# Substitutions in a minibinder against a Micromonospora recombinase-related protein

The target was a recombinase zinc beta ribbon domain-containing protein from Micromonospora, and the sequence used may be one domain of it.

Target sequence: MTTPADLDRWALRGLVHCGYCEEPMQPAQQDGQPRSYRCLSPCGRSATDANGLELMAFRTAVAARTDWGATIRRSDLTTLAADTWARIVVHGDLADVRFVPA

Starting binder, 92 residues: SKELYKYYKKSKKLAKDYYKDLKEKVKGSPEGKKLFKNFEASAKDLIKELEEGLKKLESGKSVSAKDQSDIFFMVQNVIAQKEVIMKVIKAE

Predicted starting complex, target first:
């Protein structure tokens, strides 16, 4: 069962897509390891760090829009991302990320 | 902790320094002035949250993981807005 806290923890769920296979990337975390978004088999690409991607999405969204309220926090990221982006396409690592507008 | 306290102190100074710098630099930029109003509100909210966090730390209390994360992103918001304003000023 997914709780509200679990939903906030994975703010980009449903938005992250693999640039190679074009499939959605899924939330993933092993015990004691960083959160990530990963492409399920057969893509074979490495997972993308969730903290880094989420920060990039946040800063890109703030830079792209001037119509947000003055105060935007991490707890707003799920709504901010969903309102700003249709897809977030990740090819190799955080240097090759494309933000597709909603 | 001591590291969180230092970060909040530094972040408060950053927000105040950005405010003073941008207030002066937007004077010749109508579009910069529009964006600065939003920046000013964001910086004021951030400073308020940082002061509350510092009070907790100074009294020996902890700041929750959620609040730490929210404050970190509020800092990132202020930084991002400053960058946008500087680009707009250069374009004008």
């Amino acid at each position: 069962m997914t709780t509200p806290a679990d939903l906030d923890r994975w703010a980009l769920r449903g938005l992250v897509h693999c640039g190679y296979c074009e499939e959605p990337m899924q939330p993933a975390q092993q015990d004691g390891q960083p959160r990530s978004y990963r492409c399920l088999s057969p893509c074979g690409r490495s997972a993308t760090d969730a903290n880094g991607l989420e920060l990039m999405a946040f800063r890109t969204a703030v830079a792209a829009r001037t119509d947000w309220g003055a105060t935007i926090r991490r707890s707003d990221l799920t709504t901010l991302a969903a309102d700003t982006w249709a897809r977030i396409v990740v090819h190799g690592d955080l240097a090759d990320v494309r933000f597709v507008p909603a | 902790s001591k590291e969180l306290y230092k970060y909040y102190k530094k972040s408060k100074k950053l927000a105040k320094d950005y405010y003073k710098d941008l207030k002066e630099k937007v004077k010749g930029s109508p579009e910069g002035k529009k964006l600065f109003k939003n920046f000013e509100a964001s910086a004021k909210d951030l400073i308020k949250e940082l002061e509350e966090g510092l009070k907790k730390l100074e009294s020996g209390k902890s700041v929750s993981a959620k609040d730490q994360s929210d404050i970190f992103f509020m800092v990132q918001n202020v930084i991002a807005q400053k960058e946008v304003i500087m680009k707009v000023i250069k374009a004008e």

The site on the target comprised a helical face bearing Leu55, Phe58, Arg59, Val62 and Ala63, a loop running through Thr66 to Arg73, and a further helical stretch with Arg74, Ser75 and Leu77. The binder met it with helices 2 and 3.

All structures and outcomes here were computed predictions, plausible but never checked by experiment. Each trial made substitutions in the parent, meaning the best binder so far, and was compared with it.

## Trial 1: Asp45→Gln and Ala80→Trp

Binder Asp45, in helix 2, hydrogen-bonded to target Thr71, while Ala80, in helix 3, rested on target Val62. After Asp45→Gln and Ala80→Trp, the binder showed a large predicted loss in affinity relative to the parent. The variant could not be placed reliably on the target. Tryptophan may have been too bulky, but the two substitutions' effects could not be separated.

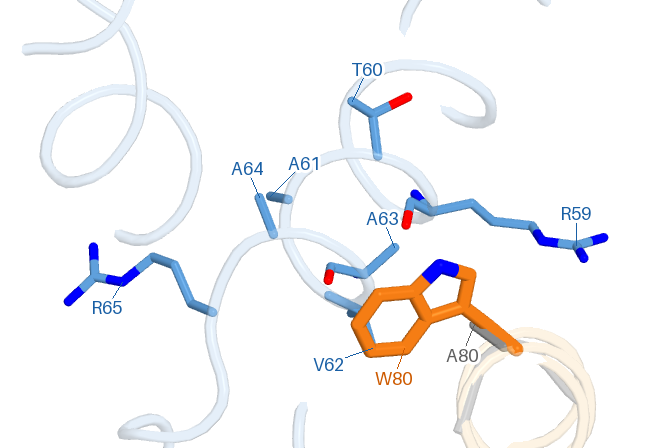
Ala80→Trp laid onto the parent's pose near target Arg59, Val62 and Ala63, with the old side chain gray, the new one orange and target residues blue. In every panel, a dashed line is a polar contact in that particular model; some don't hold up in repeat predictions, and the text doesn't count them.

## Trial 2: Phe73→Tyr

Phe73, in binder helix 3, lay among target Leu55, Phe58, Arg73 and Arg74. Against the target, the Phe73→Tyr variant was predicted to perform far better, and it became the parent. Tyrosine kept those contacts and added a hydrogen bond to the backbone of Leu55. Its hydroxyl probably supplied a polar anchor without disturbing the ring's fit.

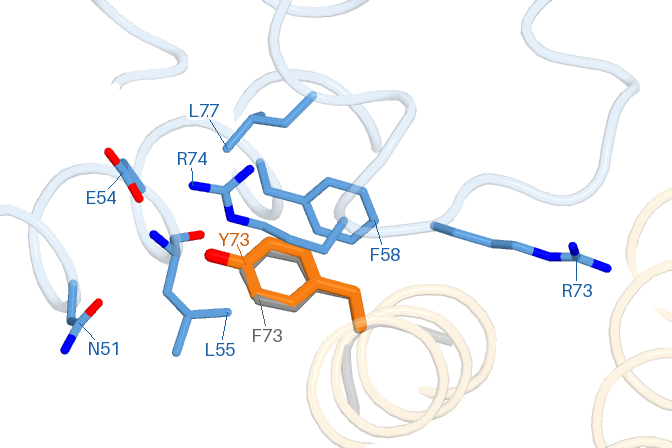
Phe73→Tyr among target Leu55, Phe58, Arg73 and Arg74.

## Trial 3: Ser69→Ala and Gln81→Arg

In helix 3, Ser69 lay against target Arg74, and Gln81 only grazed target Val62. Where Ser69→Ala and Gln81→Arg were made, modelled affinity climbed, and both were carried forward. Ala69 still met Arg74, while Arg81 hydrogen-bonded to the backbone of target Gly69 and leaned on Ala70. Arginine's long reach to the loop was a plausible cause, although alanine, which favors helices, may also have contributed.

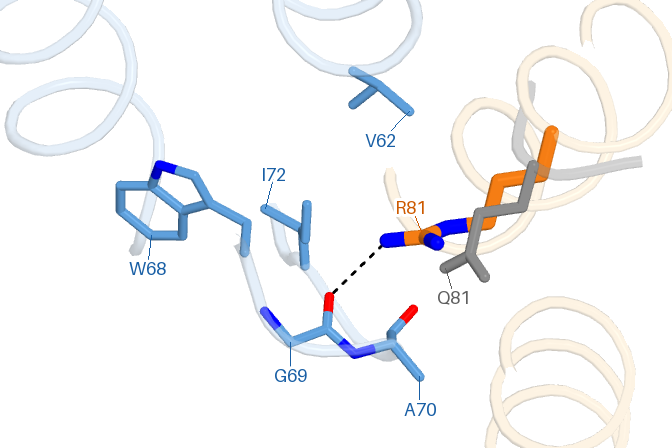
Gln81→Arg with target Val62, Gly69 and Ala70.

## Trial 4: Gln76→Lys

Gln76, in helix 3, contacted target Leu55, Phe58 and Arg59, hydrogen-bonding to the last. After Gln76→Lys, the binder showed a large loss in computed affinity. Lysine touched only Leu55, and the salt bridge from binder Glu83 to Arg59 disappeared. A positive charge likely sat poorly beside that arginine, from which glutamine could accept a hydrogen bond.

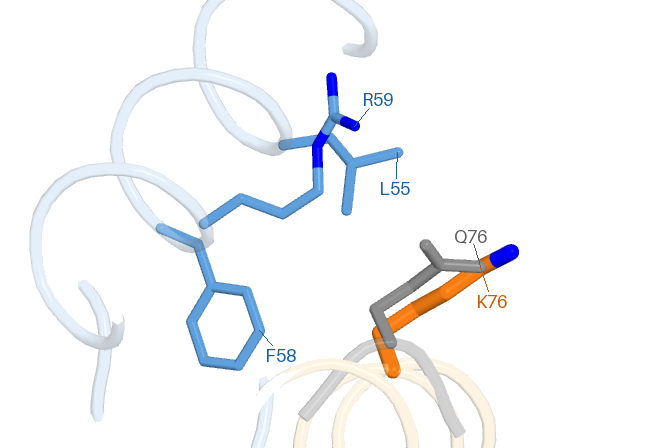
Gln76→Lys beside target Leu55, Phe58 and Arg59.

## Trial 5: Ser42→Tyr and Asp45→Gly

From helix 2, Ser42 hydrogen-bonded to the backbone of target Ala70, and Asp45 to target Thr71. The variant with Ser42→Tyr and Asp45→Gly was predicted to perform far worse than the parent. Tyr42 spread over target Ala70 to Ile72 and bonded to the Ile72 backbone, but Gly45 made no lasting contact, and binder Asn77 lost its bond to Ala70. Either a crowded loop or a helix loosened by glycine could have outweighed the new contacts.

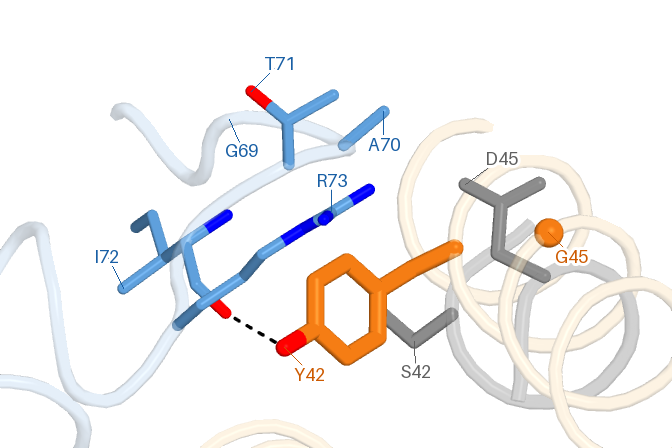
Ser42→Tyr and Asp45→Gly along target Gly69 to Arg73.

## Trial 6: Gln76→Ser and Asn77→His

Binder Gln76 spanned target Leu55, Phe58 and Arg59; its neighbor Asn77 touched Phe58 and bonded to the target's Ala70 backbone. Where Gln76→Ser and Asn77→His were made, predicted affinity fell sharply. Serine lost Leu55 and the hydrogen bond to Arg59. Histidine met target Phe58, Val62, Thr71 and Ile72 but lacked the backbone bond, suggesting that wider packing did not replace the amides' hydrogen bonds.

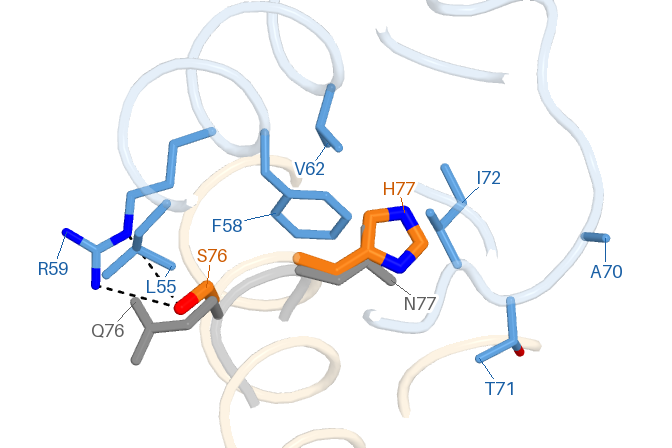
Gln76→Ser and Asn77→His with target Leu55, Phe58, Arg59 and Ala70.

## Trial 7: Tyr73→Trp

Binder Tyr73 bonded to the backbone of target Leu55 and also touched Phe58, Arg73, Arg74 and Leu77. After Tyr73→Trp, the binder showed a predicted loss in affinity. Tryptophan kept Leu55, Phe58 and Arg74 but not the hydrogen bond, and binder Asp45 let go of target Thr71. The larger ring, lacking the hydroxyl, may have shifted the binder.

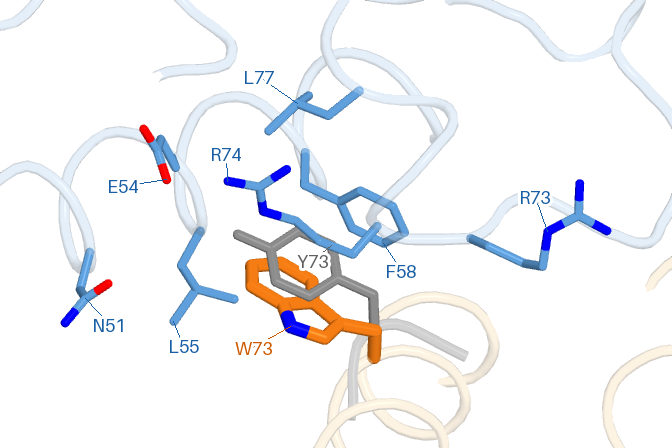
Tyr73→Trp among target Leu55, Phe58, Arg73 and Arg74.

## Trial 8: Gln76→Met and Glu83→Gln

Both helix 3 residues engaged target Arg59, Gln76 by a hydrogen bond and Glu83 by a salt bridge. Against the target, the variant with Gln76→Met and Glu83→Gln was expected to perform far worse than the parent. Methionine touched only target Leu55 and Phe58, and Gln83 found no stable partner. Leaving Arg59 without these polar partners was the likely cost.

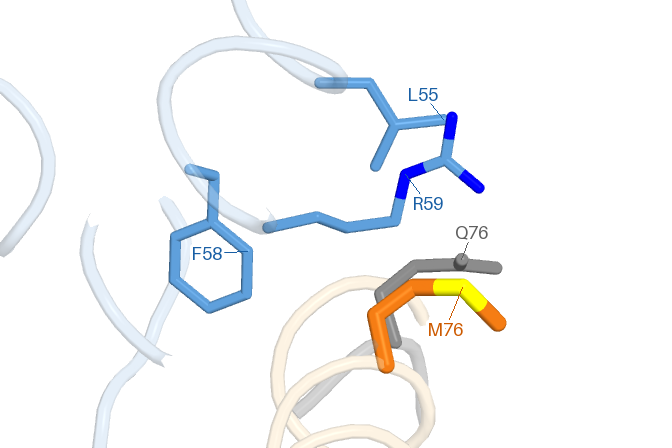
Gln76→Met beside target Leu55, Phe58 and Arg59.

## Trial 9: Arg81→Thr

Binder Arg81 held the target loop at Gly69 and Ala70. Where Arg81→Thr was made, computed affinity dropped steeply. Threonine merely brushed target Val62, and binder Asn77 lost its bond to Ala70. The short side chain apparently could not reach the loop, which supported a real contribution from arginine in trial 3.

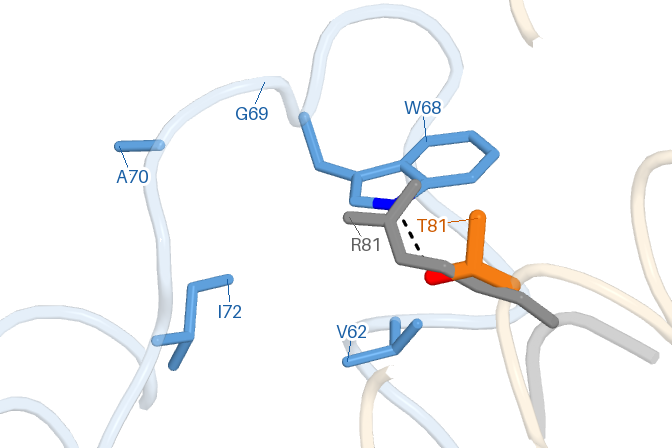
Arg81→Thr with target Val62, Gly69 and Ala70.

## Trial 10: Asp70→Glu and Phe72→Ile

In helix 3, Asp70 touched target Arg73 and hydrogen-bonded to the Arg74 and Ser75 backbone and the Ser75 side chain; Phe72 lay on target Leu55. After Asp70→Glu and Phe72→Ile, the binder showed roughly the same predicted affinity as the parent, which was retained. Glutamate kept the backbone bonds, isoleucine still met Leu55, and binder Asp45 gained a salt bridge to target Arg73. Keeping an acid and a hydrophobic residue seemed sufficient, though opposing effects could have cancelled.

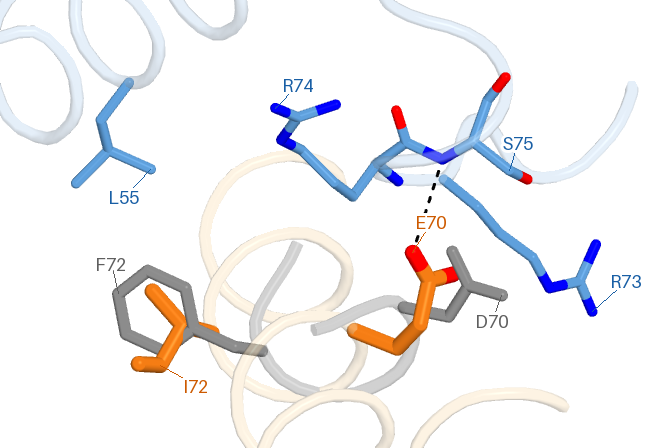
Asp70→Glu and Phe72→Ile with target Leu55, Arg73, Arg74 and Ser75.

## Trial 11: Ala41→Asn and Gln76→Tyr

Ala41, in helix 2, scarcely reached target Ala70 and Thr71, whereas Gln76 sat against target Leu55, Phe58 and Arg59. The variant with Ala41→Asn and Gln76→Tyr was predicted to perform far worse than the parent. No dependable arrangement of the complex emerged, so contacts could not explain the result. A rigid ring at position 76 may not have fitted.

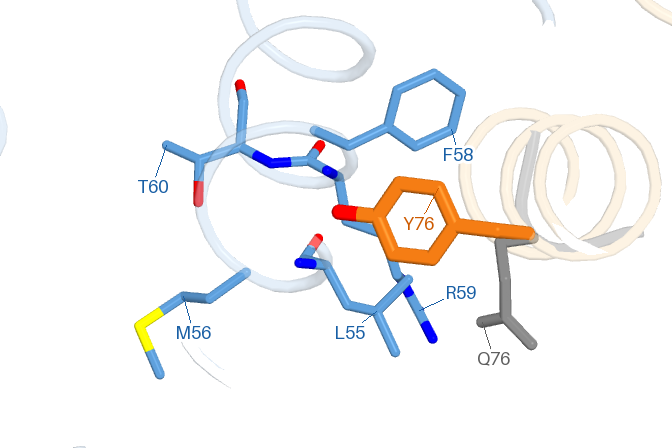
Gln76→Tyr laid onto the parent's pose near target Leu55, Phe58 and Arg59.

## Trial 12: Phe72→Leu and Gln76→Arg

Binder Phe72 and Gln76 shared target Leu55, with Gln76 also reaching Phe58 and Arg59. Where Phe72→Leu and Gln76→Arg were made, modelled affinity fell far below the parent's. Leucine stayed on Leu55, but arginine touched only Phe58. As with lysine, repulsion from Arg59 was a reasonable explanation, though this trial did not isolate it.

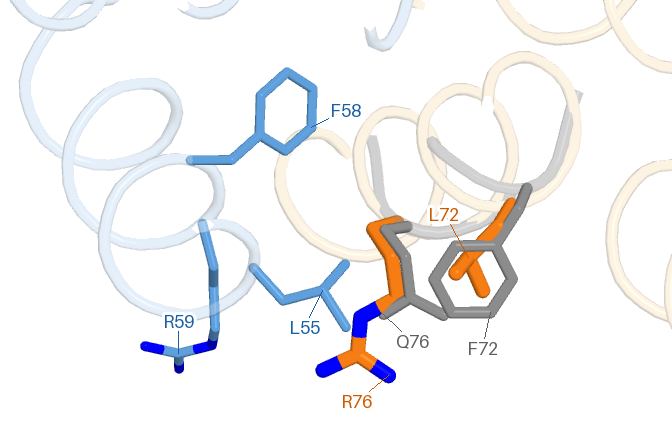
Phe72→Leu and Gln76→Arg beside target Leu55, Phe58 and Arg59.

## Trial 13: Ala69→Asp and Glu83→Leu

Binder Ala69 rested on target Arg74, and binder Glu83 paired with target Arg59. After Ala69→Asp and Glu83→Leu, the binder showed a loss in expected affinity. Aspartate touched Arg74 without forming a salt bridge, and leucine had no persistent contact. The binder had probably given up a useful charge pair without gaining a replacement.

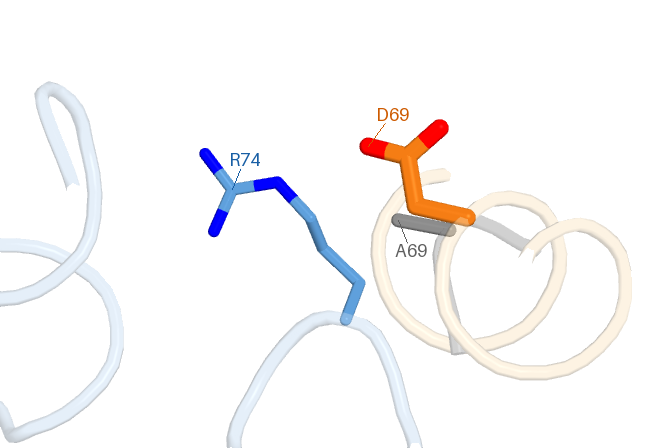
Ala69→Asp next to target Arg74.

## Trial 14: Ser42→Val and Asp70→Glu

Binder Ser42 and Asp70 both hydrogen-bonded to the target backbone, the former at Ala70 and the latter at Arg74 and Ser75. Against the target, the variant with Ser42→Val and Asp70→Glu was computed to perform far worse. Glutamate kept its bonds, while valine touched Ala70 without bonding. Since Glu70 had been tolerated in trial 10, the missing serine hydroxyl was the likelier cause, though neither substitution was tried alone.

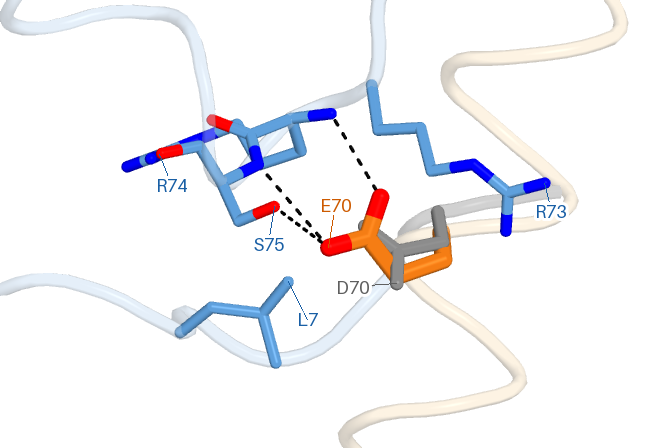
Asp70→Glu with target Arg73, Arg74 and Ser75.

## Trial 15: Asp45→Gly and Asn77→Arg

Binder Asp45 and Asn77 bonded to the target loop at Thr71 and Ala70, respectively. Where Asp45→Gly and Asn77→Arg were made, predicted affinity declined greatly. The binder's position became uncertain, leaving no contacts to interpret. Removing one loop anchor while greatly enlarging another may have disrupted the fit.

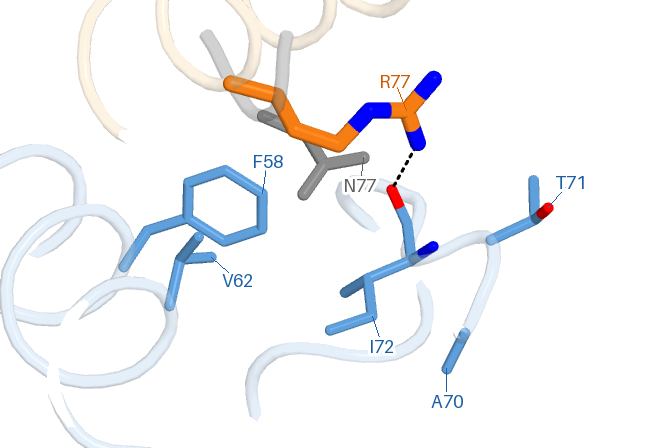
Asn77→Arg near target Phe58, Val62, Ala70 and Thr71.

## Trial 16: Asp70→Thr and Asn77→Leu

Binder Asp70 bonded to target Arg74 and Ser75, while Asn77 linked target Phe58 and the Ala70 backbone. After Asp70→Thr and Asn77→Leu, the binder showed a large modelled loss in affinity. Threonine only touched target Arg73, leucine lay on Phe58 and Val62, and binder Tyr73 lost its bond to target Leu55. Packing again seemed a poor exchange for hydrogen bonds.

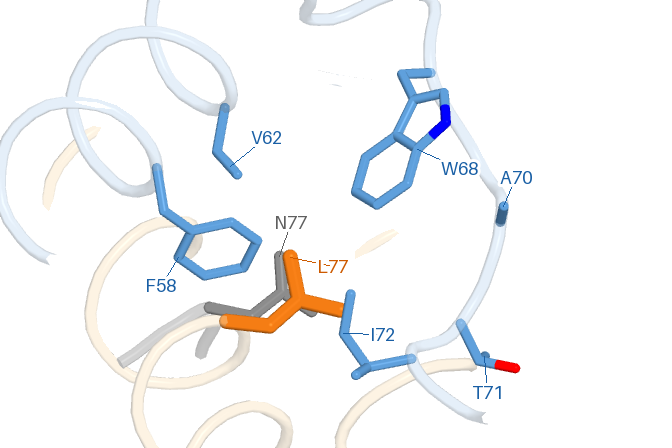
Asn77→Leu near target Phe58, Val62 and Ala70.

## Trial 17: Ala41→Lys and Ala80→Thr

Binder Ala41 skimmed target Ala70 and Thr71, and binder Ala80 sat on target Val62. The variant with Ala41→Lys and Ala80→Thr was predicted to perform better, and it became the parent. Lys41 settled against Ala70. Thr80 contacted target Arg59, Val62 and Ala63 and hydrogen-bonded to Arg59, while binder Gln76 lost its own bond to that residue. Threonine's methyl and hydroxyl plausibly suited this mixed surface, but either substitution could have driven the gain.

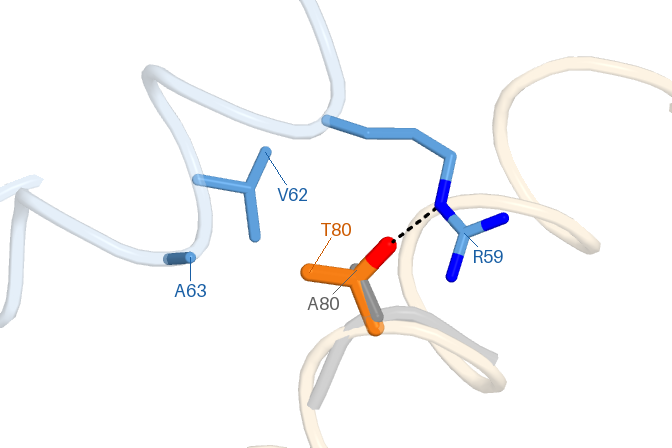
Ala80→Thr with target Arg59, Val62 and Ala63.

## Trial 18: Gln76→Trp

In the new parent, Gln76 still lay against target Leu55, Phe58 and Arg59. Where Gln76→Trp was made, expected affinity dropped sharply, and no trustworthy placement of the binder was found. Because glutamine no longer bonded to Arg59 in this parent, the result suggested that size and shape also mattered here.

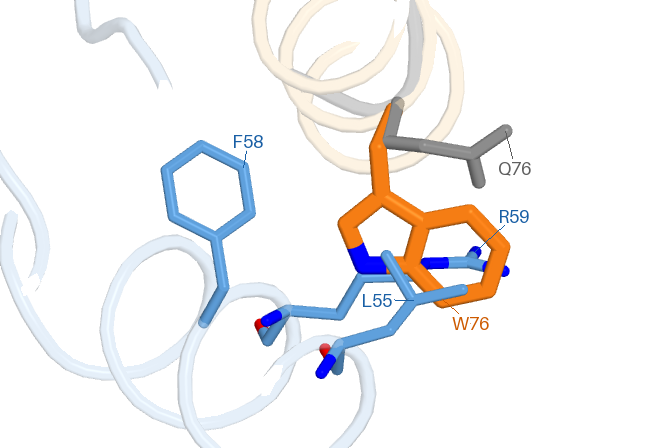
Gln76→Trp laid onto the parent's pose beside target Leu55, Phe58 and Arg59.

## Trial 19: Lys66→Gln and Thr80→Trp

In helix 3, Lys66 hydrogen-bonded to target Ser75, and Thr80 engaged target Arg59, Val62 and Ala63. After Lys66→Gln and Thr80→Trp, the binder showed a large predicted loss in affinity. Glutamine hardly reached Ser75, and tryptophan only grazed Arg59. Both hydrogen bonds were gone, and, as in trial 1, tryptophan may have been too large for position 80.

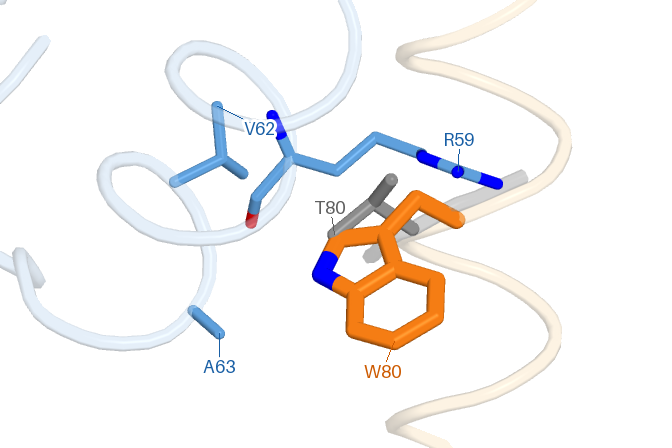
Thr80→Trp with target Arg59, Val62 and Ala63.

## The final design

The best design overall came from trial 17. It carried Ala41→Lys, Ser69→Ala, Phe73→Tyr, Ala80→Thr and Gln81→Arg, and was predicted to bind far better than the starting binder.

Final sequence: SKELYKYYKKSKKLAKDYYKDLKEKVKGSPEGKKLFKNFEKSAKDLIKELEEGLKKLESGKSVSAKDQADIFYMVQNVITRKEVIMKVIKAE

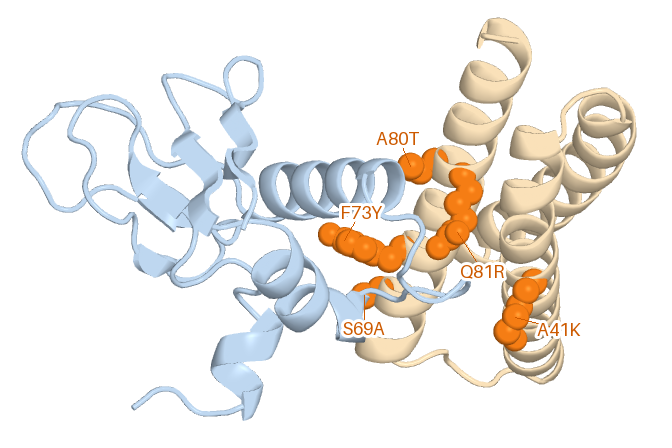
The final complex, with the target pale blue, the binder pale orange and side chains that differ from the start as orange spheres.

## What the target wanted from a binder

Binder helix 3 carried most of the interface. Facing the target's helical patch, the predictions favored tyrosine at 73, combining aromatic packing with a backbone hydrogen bond, and a neutral, medium-sized glutamine at 76. They also favored glutamate at 83 opposite target Arg59, with a small side chain such as threonine at 80. Position 72 stayed on target Leu55 with each hydrophobic residue tried.

Along the target loop and the stretch after it, the predictions favored hydrogen-bonding side chains on the binder: serine at 42, aspartate at 45, an acid at 70, asparagine at 77 and a long arginine at 81. Lysines at 41 and 66 and alanine at 69 also contacted the target in the best design. Only positions 73, 76 and 81 were changed alone, so the other preferences were less certain.

The predictions argued against positive charge at 76, bulky rings at 76 or 80, tryptophan at 73, a short side chain at 81, and trading hydrogen bonds to the target backbone for extra packing.